Designing a nanobody against an Aliikangiella monooxygenase

A protein surface that mixes charged and oily side chains poses a chemical problem. Covering the oily groups releases water favorably, but covering a charge is costly unless the binder replaces the hydrogen bonds that water supplied. The target here, an antibiotic biosynthesis monooxygenase from Aliikangiella (possibly one domain of it), presented such a surface on its helices and neighboring loops.

Target sequence: MIRVIIERQINDGCFHDYLDLIRRARKQATAIDGFIAGELLHEKSNENHAVIISSWENCESWESWLNSEERKAVMSDMRPLLENDEKITVLESSQLLS

Starting nanobody: QVQLQESGGGLVQAGDSLRLSCAASGRTFNIAAMGWFRQAPGKEREFVAASTSLQYYADSVKGRFTISRNNAKNTVYLQMNSLKPEDTAVYYCVAWEPYYDRDSGQPLQEKYWGQGTQVTVSS

Structure prediction before any mutation:
């Protein structure tokens, strides 16, 4: 299992349209084999700082979504609503010091 | 590699309408979206509208402004109705390339800005 953190800064006045795009993206991502879970979060003091934490069975499942035509279409619609490019961090469990 | 030229700005009274145009030239085959930002004196540049596969608007202009696009001419239009003094700003045309380059597979980061056109709305 891996976790993927996505950070985005949303332009002022775009929050509702951003949420509509995220609902579409979540519907498409949940249909991908190996999707486990996703949570949409916002920074408490800056609602336009959006964070997604998602879990995937493996990197291949995440990459299947990342490179999908469906995700590319959502991102093309989303790009004008973002102040800058999204930051994606792919995380795996740290191995315990043996 | 893309140049943007705005036109249609001017001085109008509150309640009036204006139509902005922006034509793209150069390597325009990679333009996936076009849109508008604005900047009032002493304020940050803010999103106004974008035309992608759909049309998106900042909350402050919904119902008053309409964006449209002629892809064959690489031109975007902003119809601004029911103008208010708070709409006074320099309006910048923006164009975005696709999220990724189909030939290289790498994400594209390029966006292009026009020089701006002044819109002034007097009360």
């Amino acid at each position: 299992m891996i976790r993927v953190i996505i950070e985005r800064q949303i332009n002022d006045g775009c929050f509702h349209d951003y949420l509509d795009l995220i609902r579409r993206a979540r519907k498409q991502a949940t249909a991908i084999d190996g999707f486990i879970a996703g949570e949409l979060l916002h920074e408490k003091s800056n609602e336009n700082h959006a964070v997604i934490i998602s879990s995937w069975e493996n990197c291949e499942s995440w990459e299947s979504w990342l490179n999908s035509e469906e995700r590319k279409a959502v991102m093309s619609d989303m790009r004008p609503l973002l102040e800058n490019d999204e930051k994606i961090t792919v995380l795996e469990s740290s191995q315990l010091l043996s | 590699q893309v140049q943007l030229q705005e036109s249609g700005g001017g001085l109008v009274q509150a309640g009036d309408s204006l139509r902005l145009s922006c034509a793209a030239s150069g390597r325009t085959f990679n333009i996936a979206a076009m849109g508008w930002f604005r900047q009032a004196p002493g304020k940050e540049r803010e999103f106004v509208a974008a035309s992608t596969s759909l049309q998106y608007y900042a909350d402050s202009v919904k119902g008053r402004f309409t964006i449209s696009r002629n892809n064959a001419k690489n031109t975007v239009y902003l119809q601004m109705n029911s103008l208010k003094p708070e709409d006074t700003a320099v309006y910048y045309c923006v164009a975005w390339e696709p999220y990724y380059d189909r030939d290289s597979g790498q994400p594209l980061q390029e966006k292009y800005w026009g020089q701006g056109t002044q819109v002034t709305v007097s009360s």

All structures were computed, and computation rather than measurement decided whether a change strengthened, weakened or preserved binding. Residues are numbered sequentially along each chain, not by an antibody scheme.

At the start, the nanobody's framework Phe47 lay against target Asn11, Cys14, Pro80 and Leu81, and its Lys62 formed a salt bridge with target Asp17. Of the variable loops, CDR2 met target Asp77 and Pro80, while CDR3 met target Arg79. Each mutant carried substitutions in the nanobody and was compared with the parent, meaning the best design so far.

1. Following Ser53 to Gly in CDR2, the complex showed impaired predicted binding. Serine had hydrogen-bonded to target Asp77 through both backbone and side chain, whereas glycine made no steady contact. Removing the hydroxyl probably deprived the carboxylate of a donor and loosened the backbone too. Ser53 stayed.

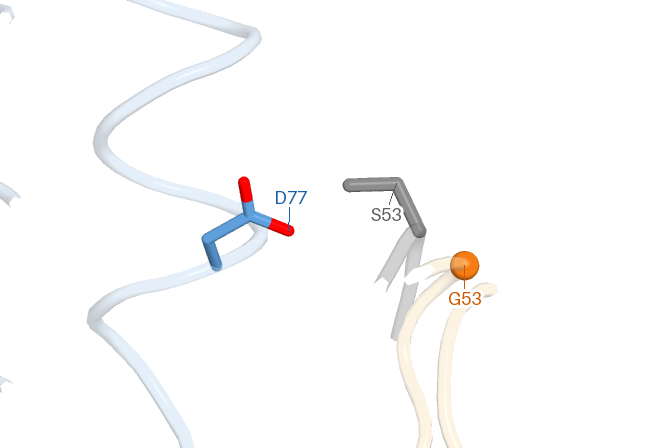
Nanobody Ser53 to Gly beside target Asp77, with the old side chain gray, the new one orange and target residues blue. Throughout, dashed lines are the polar contacts of just the one model drawn; the text counts only contacts that most of the models share.

2. The predicted effect of Thr52 to Ser with Tyr56 to Val, both in CDR2, was negative. Ser52 kept the hydrogen bond to target Asp77 but no longer packed against Asp77 or Pro80. Tyr56 had covered target Asp17, Leu21, Asp77 and Leu81; valine reached only Asp17 and Leu81. Nanobody Phe47 and Asp59 also lost contacts. Shrinking both side chains may have loosened the fit, and the pair was dropped.

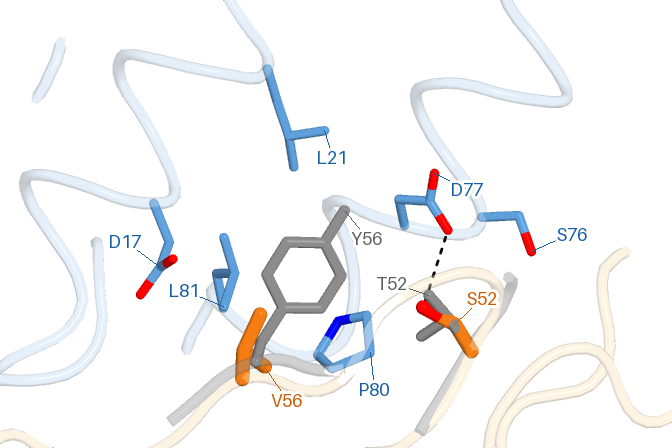
Tyr56 to Val and Thr52 to Ser, with target Asp17, Leu21, Asp77, Pro80 and Leu81.

3. The mutant combining Thr52 to Leu and Tyr56 to Asp lost much predicted strength against the parent. It could not be placed reliably on the target, so its contacts were unknown. Leucine had no hydroxyl for target Asp77, and aspartate would have brought negative charge near target Asp17 and Asp77. Either could have been responsible, and neither was kept.

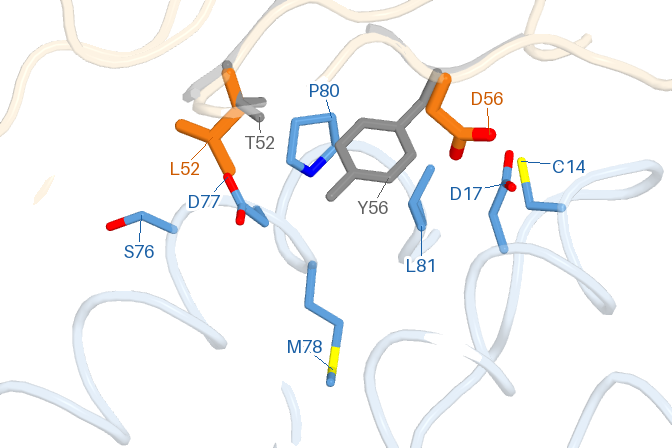
Tyr56 to Asp and Thr52 to Leu, laid onto the parent's pose near target Asp17, Asp77, Pro80 and Leu81.

4. Tyr56 to Leu alone increased the nanobody's predicted affinity. Leucine retained packing on target Asp17 and Leu81 and gave up Leu21 and Asp77, while nanobody Leu54 settled against Asp77. In CDR3, two backbone hydrogen bonds to target Arg79 disappeared, and Lys111 approached that like charge. The contacts alone did not explain the gain, though a smaller hydrophobic side chain may have let CDR2 sit more comfortably. This mutant became the parent.

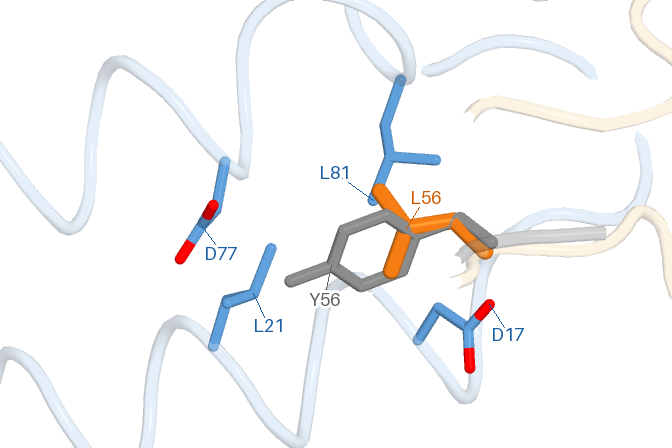
Tyr56 to Leu among target Asp17, Leu21, Asp77 and Leu81.

5. With Thr52 to Ser by itself, the modelled complex bound more weakly. The hydrogen bond to target Asp77 again survived, and the packing on Asp77 and Pro80 again vanished. New contacts elsewhere did not compensate. Because serine is threonine without its methyl group, the comparison suggested that this position needed nonpolar contact as well as a hydroxyl. Thr52 was retained.

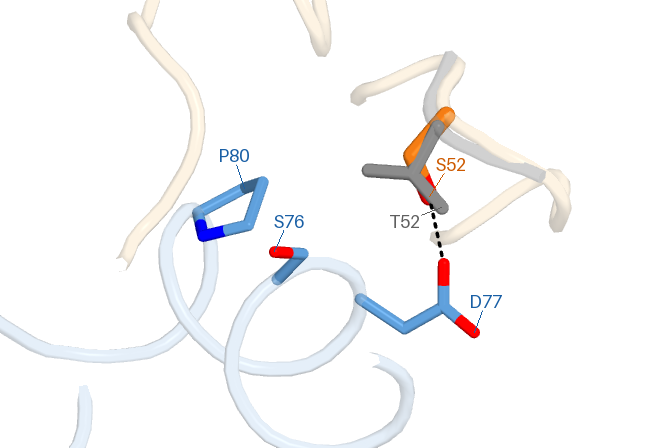
Thr52 to Ser beside target Ser76, Asp77 and Pro80.

6. The computed effect of Leu108 to Phe in CDR3 was roughly neutral. Leucine had only grazed target Asp85, and phenylalanine found no lasting partner. Extra hydrophobic surface presumably offered little where nothing covered it. The parent was unchanged.

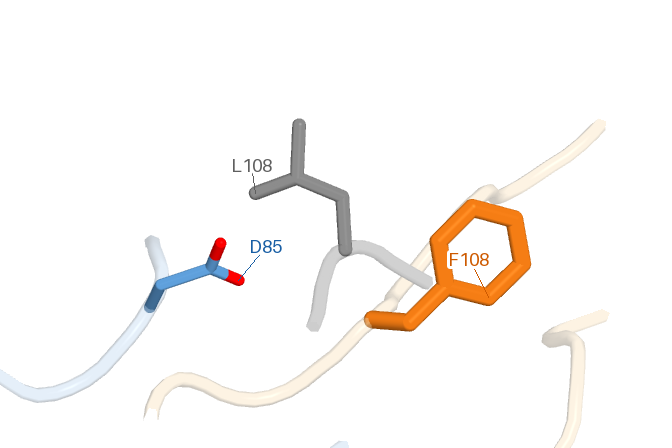
Leu108 to Phe near target Asp85.

7. The Leu54 to Asn mutant, altered in CDR2, lost predicted strength against the parent. Leucine had rested on target Asp77, which asparagine scarcely reached. Despite new packing elsewhere, the loop lost Ser53's backbone hydrogen bond to Asp77 and the contacts of Leu56 and Tyr57 with target Asp17. Leu54 seemed to help seat its neighbors, and it stayed.

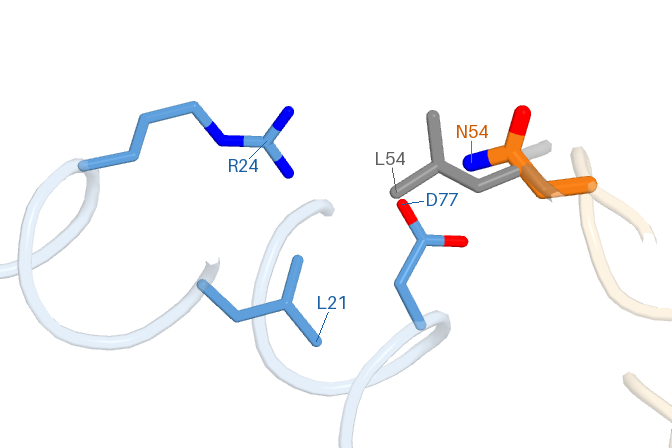
Leu54 to Asn near target Leu21, Arg24 and Asp77.

8. Ala32 to Asp in CDR1, together with Asp103 to Tyr in CDR3, left predicted affinity essentially unaltered. Asp32 gained a hydrogen bond to target Ser76, where alanine had made no steady contact, while position 103 stayed clear of the target. CDR3 also regained backbone hydrogen bonds to target Arg79. The new bonds may only have repaid the cost of displacing water. Neither substitution was carried forward.

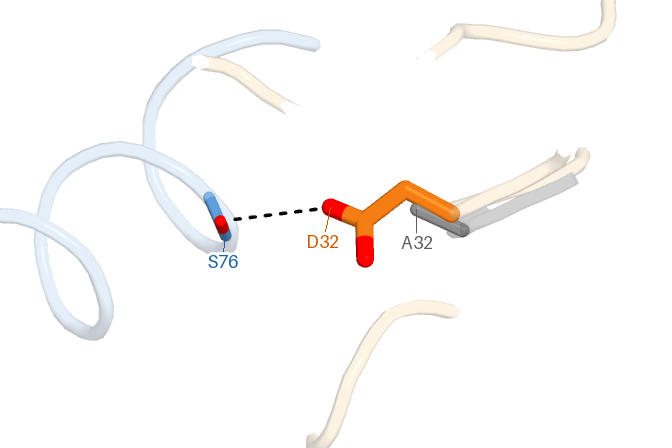
Ala32 to Asp beside target Ser76.

9. Following Ala50 to Trp in CDR2, predicted binding was severely impaired. Alanine's methyl group had sat directly against target Pro80, and the mutant yielded no trustworthy arrangement of the complex. The likeliest reading was that an indole ring could not fit so tight a space. Ala50 remained.

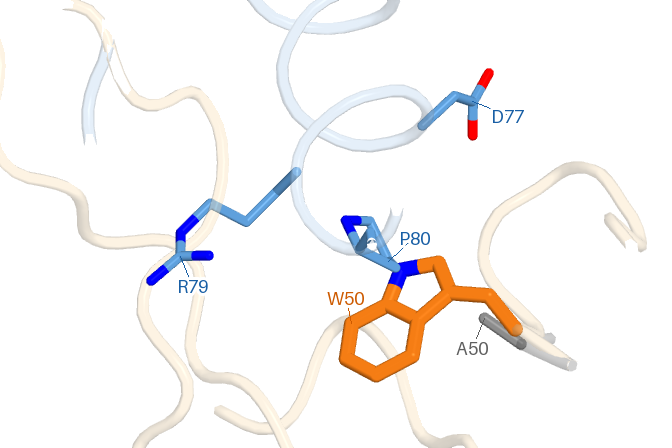
Ala50 to Trp, laid onto the parent's pose beside target Asp77, Arg79 and Pro80.

10. The effect of Ala32 to Tyr on predicted binding was positive. Tyrosine bridged a gap that alanine could not, packing on target Ser76 and Asp77 and hydrogen-bonding to Asp77. Nanobody Leu54 shifted from Asp77 to target Leu21 and Arg24. Unlike the aspartate tried earlier, tyrosine offered a broad ring to lay against the helix, which probably helped. This mutant became the parent.

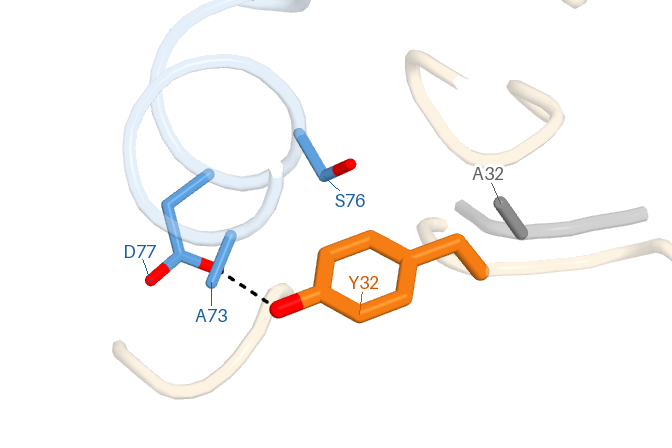
Ala32 to Tyr near target Ala73, Ser76 and Asp77.

11. The mutant carrying Pro107 to Trp and Gln109 to Thr, both in CDR3, gained predicted strength over the parent. Gln109 had made only a backbone hydrogen bond to target Arg79. Threonine hydrogen-bonded to both Arg79 and target Asp85, packed on Arg79, and added a backbone bond to Asp85, plausibly because a hydroxyl can both donate and accept. Nanobody Tyr32 exchanged Asp77 for Arg79. Position 107 made no steady contact before or after, although an effect on loop shape could not be excluded. Both substitutions were kept, and their contributions remained unseparated.

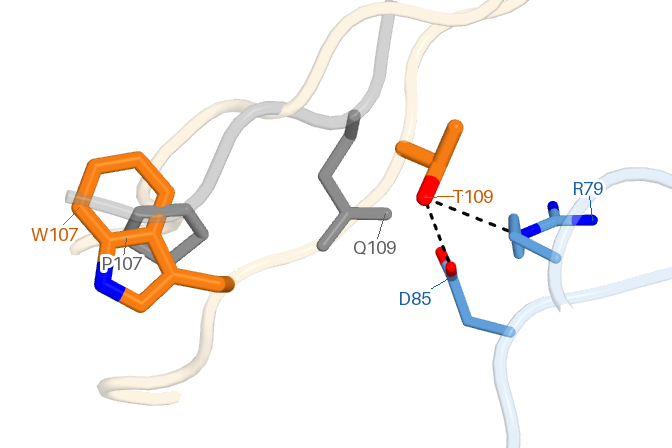
Gln109 to Thr and Pro107 to Trp, with target Arg79 and Asp85.

12. Ala58 to Asn in CDR2, with Trp96 to Tyr in CDR3, raised the computed affinity. Alanine had merely brushed target Gly13; asparagine packed against it and hydrogen-bonded to the backbone of target Asp12, a natural partner for an amide. Tyr96 preserved tryptophan's contact with target Pro80. The visible gain lay at position 58, but either substitution could have contributed. Both entered the parent.

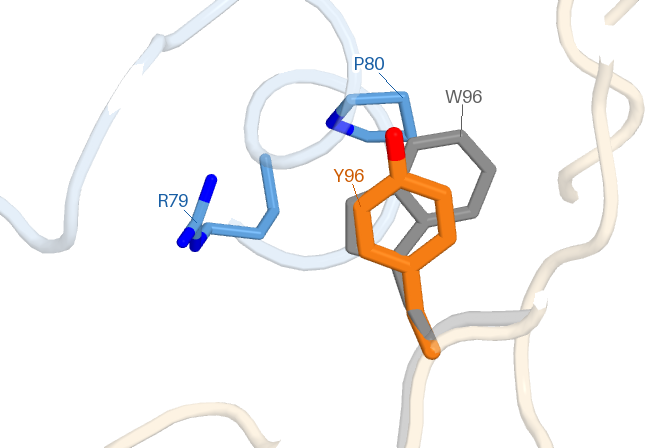
Trp96 to Tyr beside target Arg79 and Pro80.

13. After Tyr96 to Arg, the complex showed poorer predicted binding. Arginine still touched target Pro80, but nanobody Tyr32 and Thr109 lost their packing on target Arg79, and Thr109 lost its hydrogen bond to it. A second positive charge may have pushed Arg79 away from these partners. Tyr96 stayed.

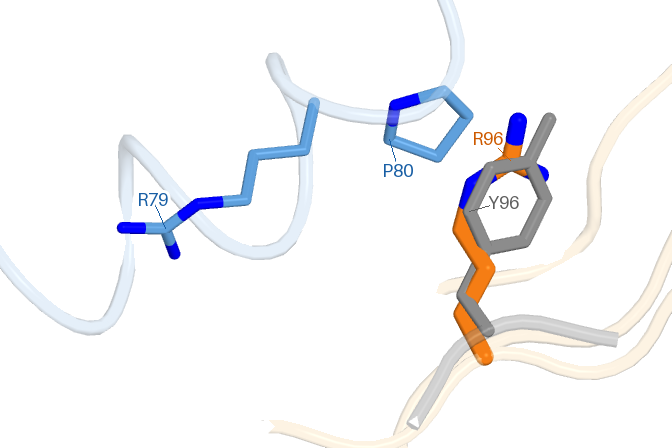
Tyr96 to Arg beside target Arg79 and Pro80.

14. The predicted effect of Asn58 to Ala with Thr109 to Met was strongly negative. Alanine surrendered the bond to the backbone of target Asp12. Methionine packed on target Ser76 and Arg79 and kept the backbone bond to Asp85, but its side chain hydrogen-bonded to neither charged residue. Added packing apparently could not replace these polar links, although the loss could not be apportioned between the sites. Both substitutions were discarded.

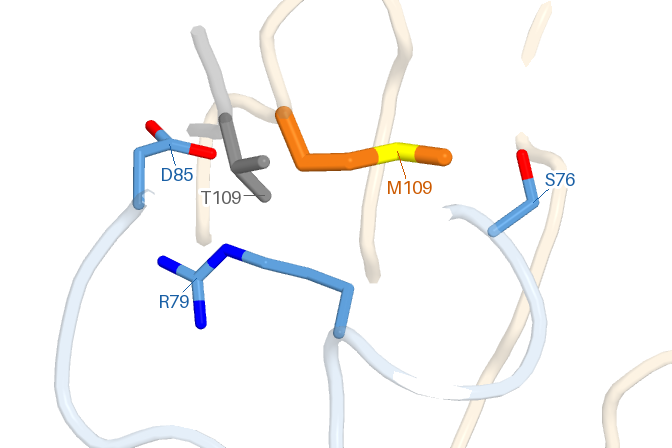
Thr109 to Met with target Ser76, Arg79 and Asp85.

15. The mutant with Tyr32 to Leu and Ala50 to Arg fell far below the parent in predicted strength. No dependable model of the complex emerged. Leucine removed the ring that had lain on target Ser76 and Arg79, and arginine put bulk and charge against target Pro80. Crowding at position 50 would agree with the tryptophan result, but this pair did not isolate it. Neither was kept.

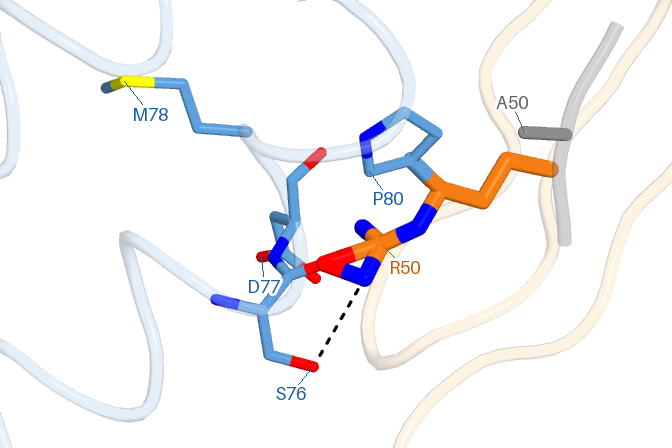
Ala50 to Arg, laid onto the parent's pose near target Ser76, Asp77, Met78 and Pro80.

16. Leu56 to Lys with Tyr96 to Val sharply decreased predicted affinity. Here too, the nanobody could not be positioned with confidence. Lysine might have paired with target Asp17, but it also brought charge beside target Leu81, while valine removed the ring covering target Pro80. Either could have disrupted the hydrophobic center, and the parent stood.

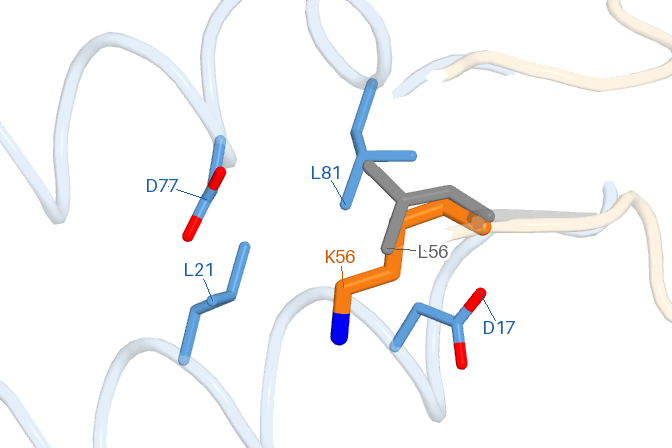
Leu56 to Lys, laid onto the parent's pose among target Asp17, Leu21, Asp77 and Leu81.

The best design was therefore mutant 12, which had a confidently modelled interface and far better predicted binding than the start. It carried Ala32 to Tyr, Tyr56 to Leu, Ala58 to Asn, Trp96 to Tyr, Pro107 to Trp and Gln109 to Thr.

Final nanobody: QVQLQESGGGLVQAGDSLRLSCAASGRTFNIYAMGWFRQAPGKEREFVAASTSLQLYNDSVKGRFTISRNNAKNTVYLQMNSLKPEDTAVYYCVAYEPYYDRDSGQWLTEKYWGQGTQVTVSS

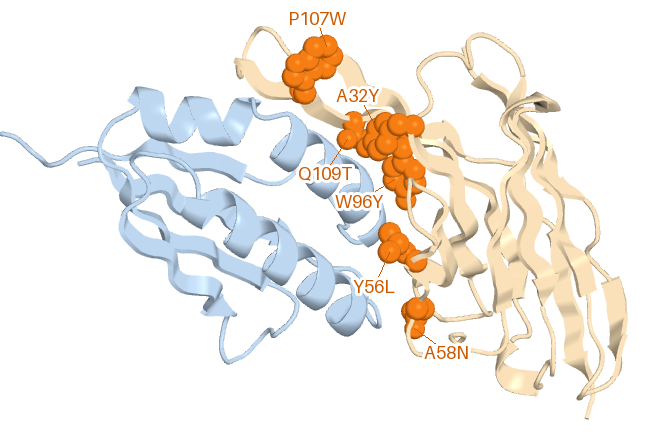
The whole final complex, with the target pale blue, the nanobody pale orange and side chains differing from the start as orange spheres.

For this target, the predictions favored a close nonpolar fit around Pro80 and Leu81, supplied by nanobody Phe47, a small Ala50, an aliphatic Leu56 and an aromatic ring at 96. Around that center, they favored mostly neutral partners for the target's charges. Nanobody Thr52 and Ser53 gave hydroxyls to Asp77 while Leu54 packed against it, Tyr32 lay over Ser76 and Arg79, and Thr109 linked Arg79 with Asp85. At the other edge, nanobody Asn58 and Asp59 bonded to the target backbone at Asp12 and Gly13, and Lys62 paired with Asp17.

The predictions disfavored bulk at nanobody position 50, trimming 52 or 53, asparagine at 54, and arginine at 96 near target Arg79. On the weaker evidence of paired substitutions, they also argued against charge at 56 and against giving up the polar side chains at 58 and 109.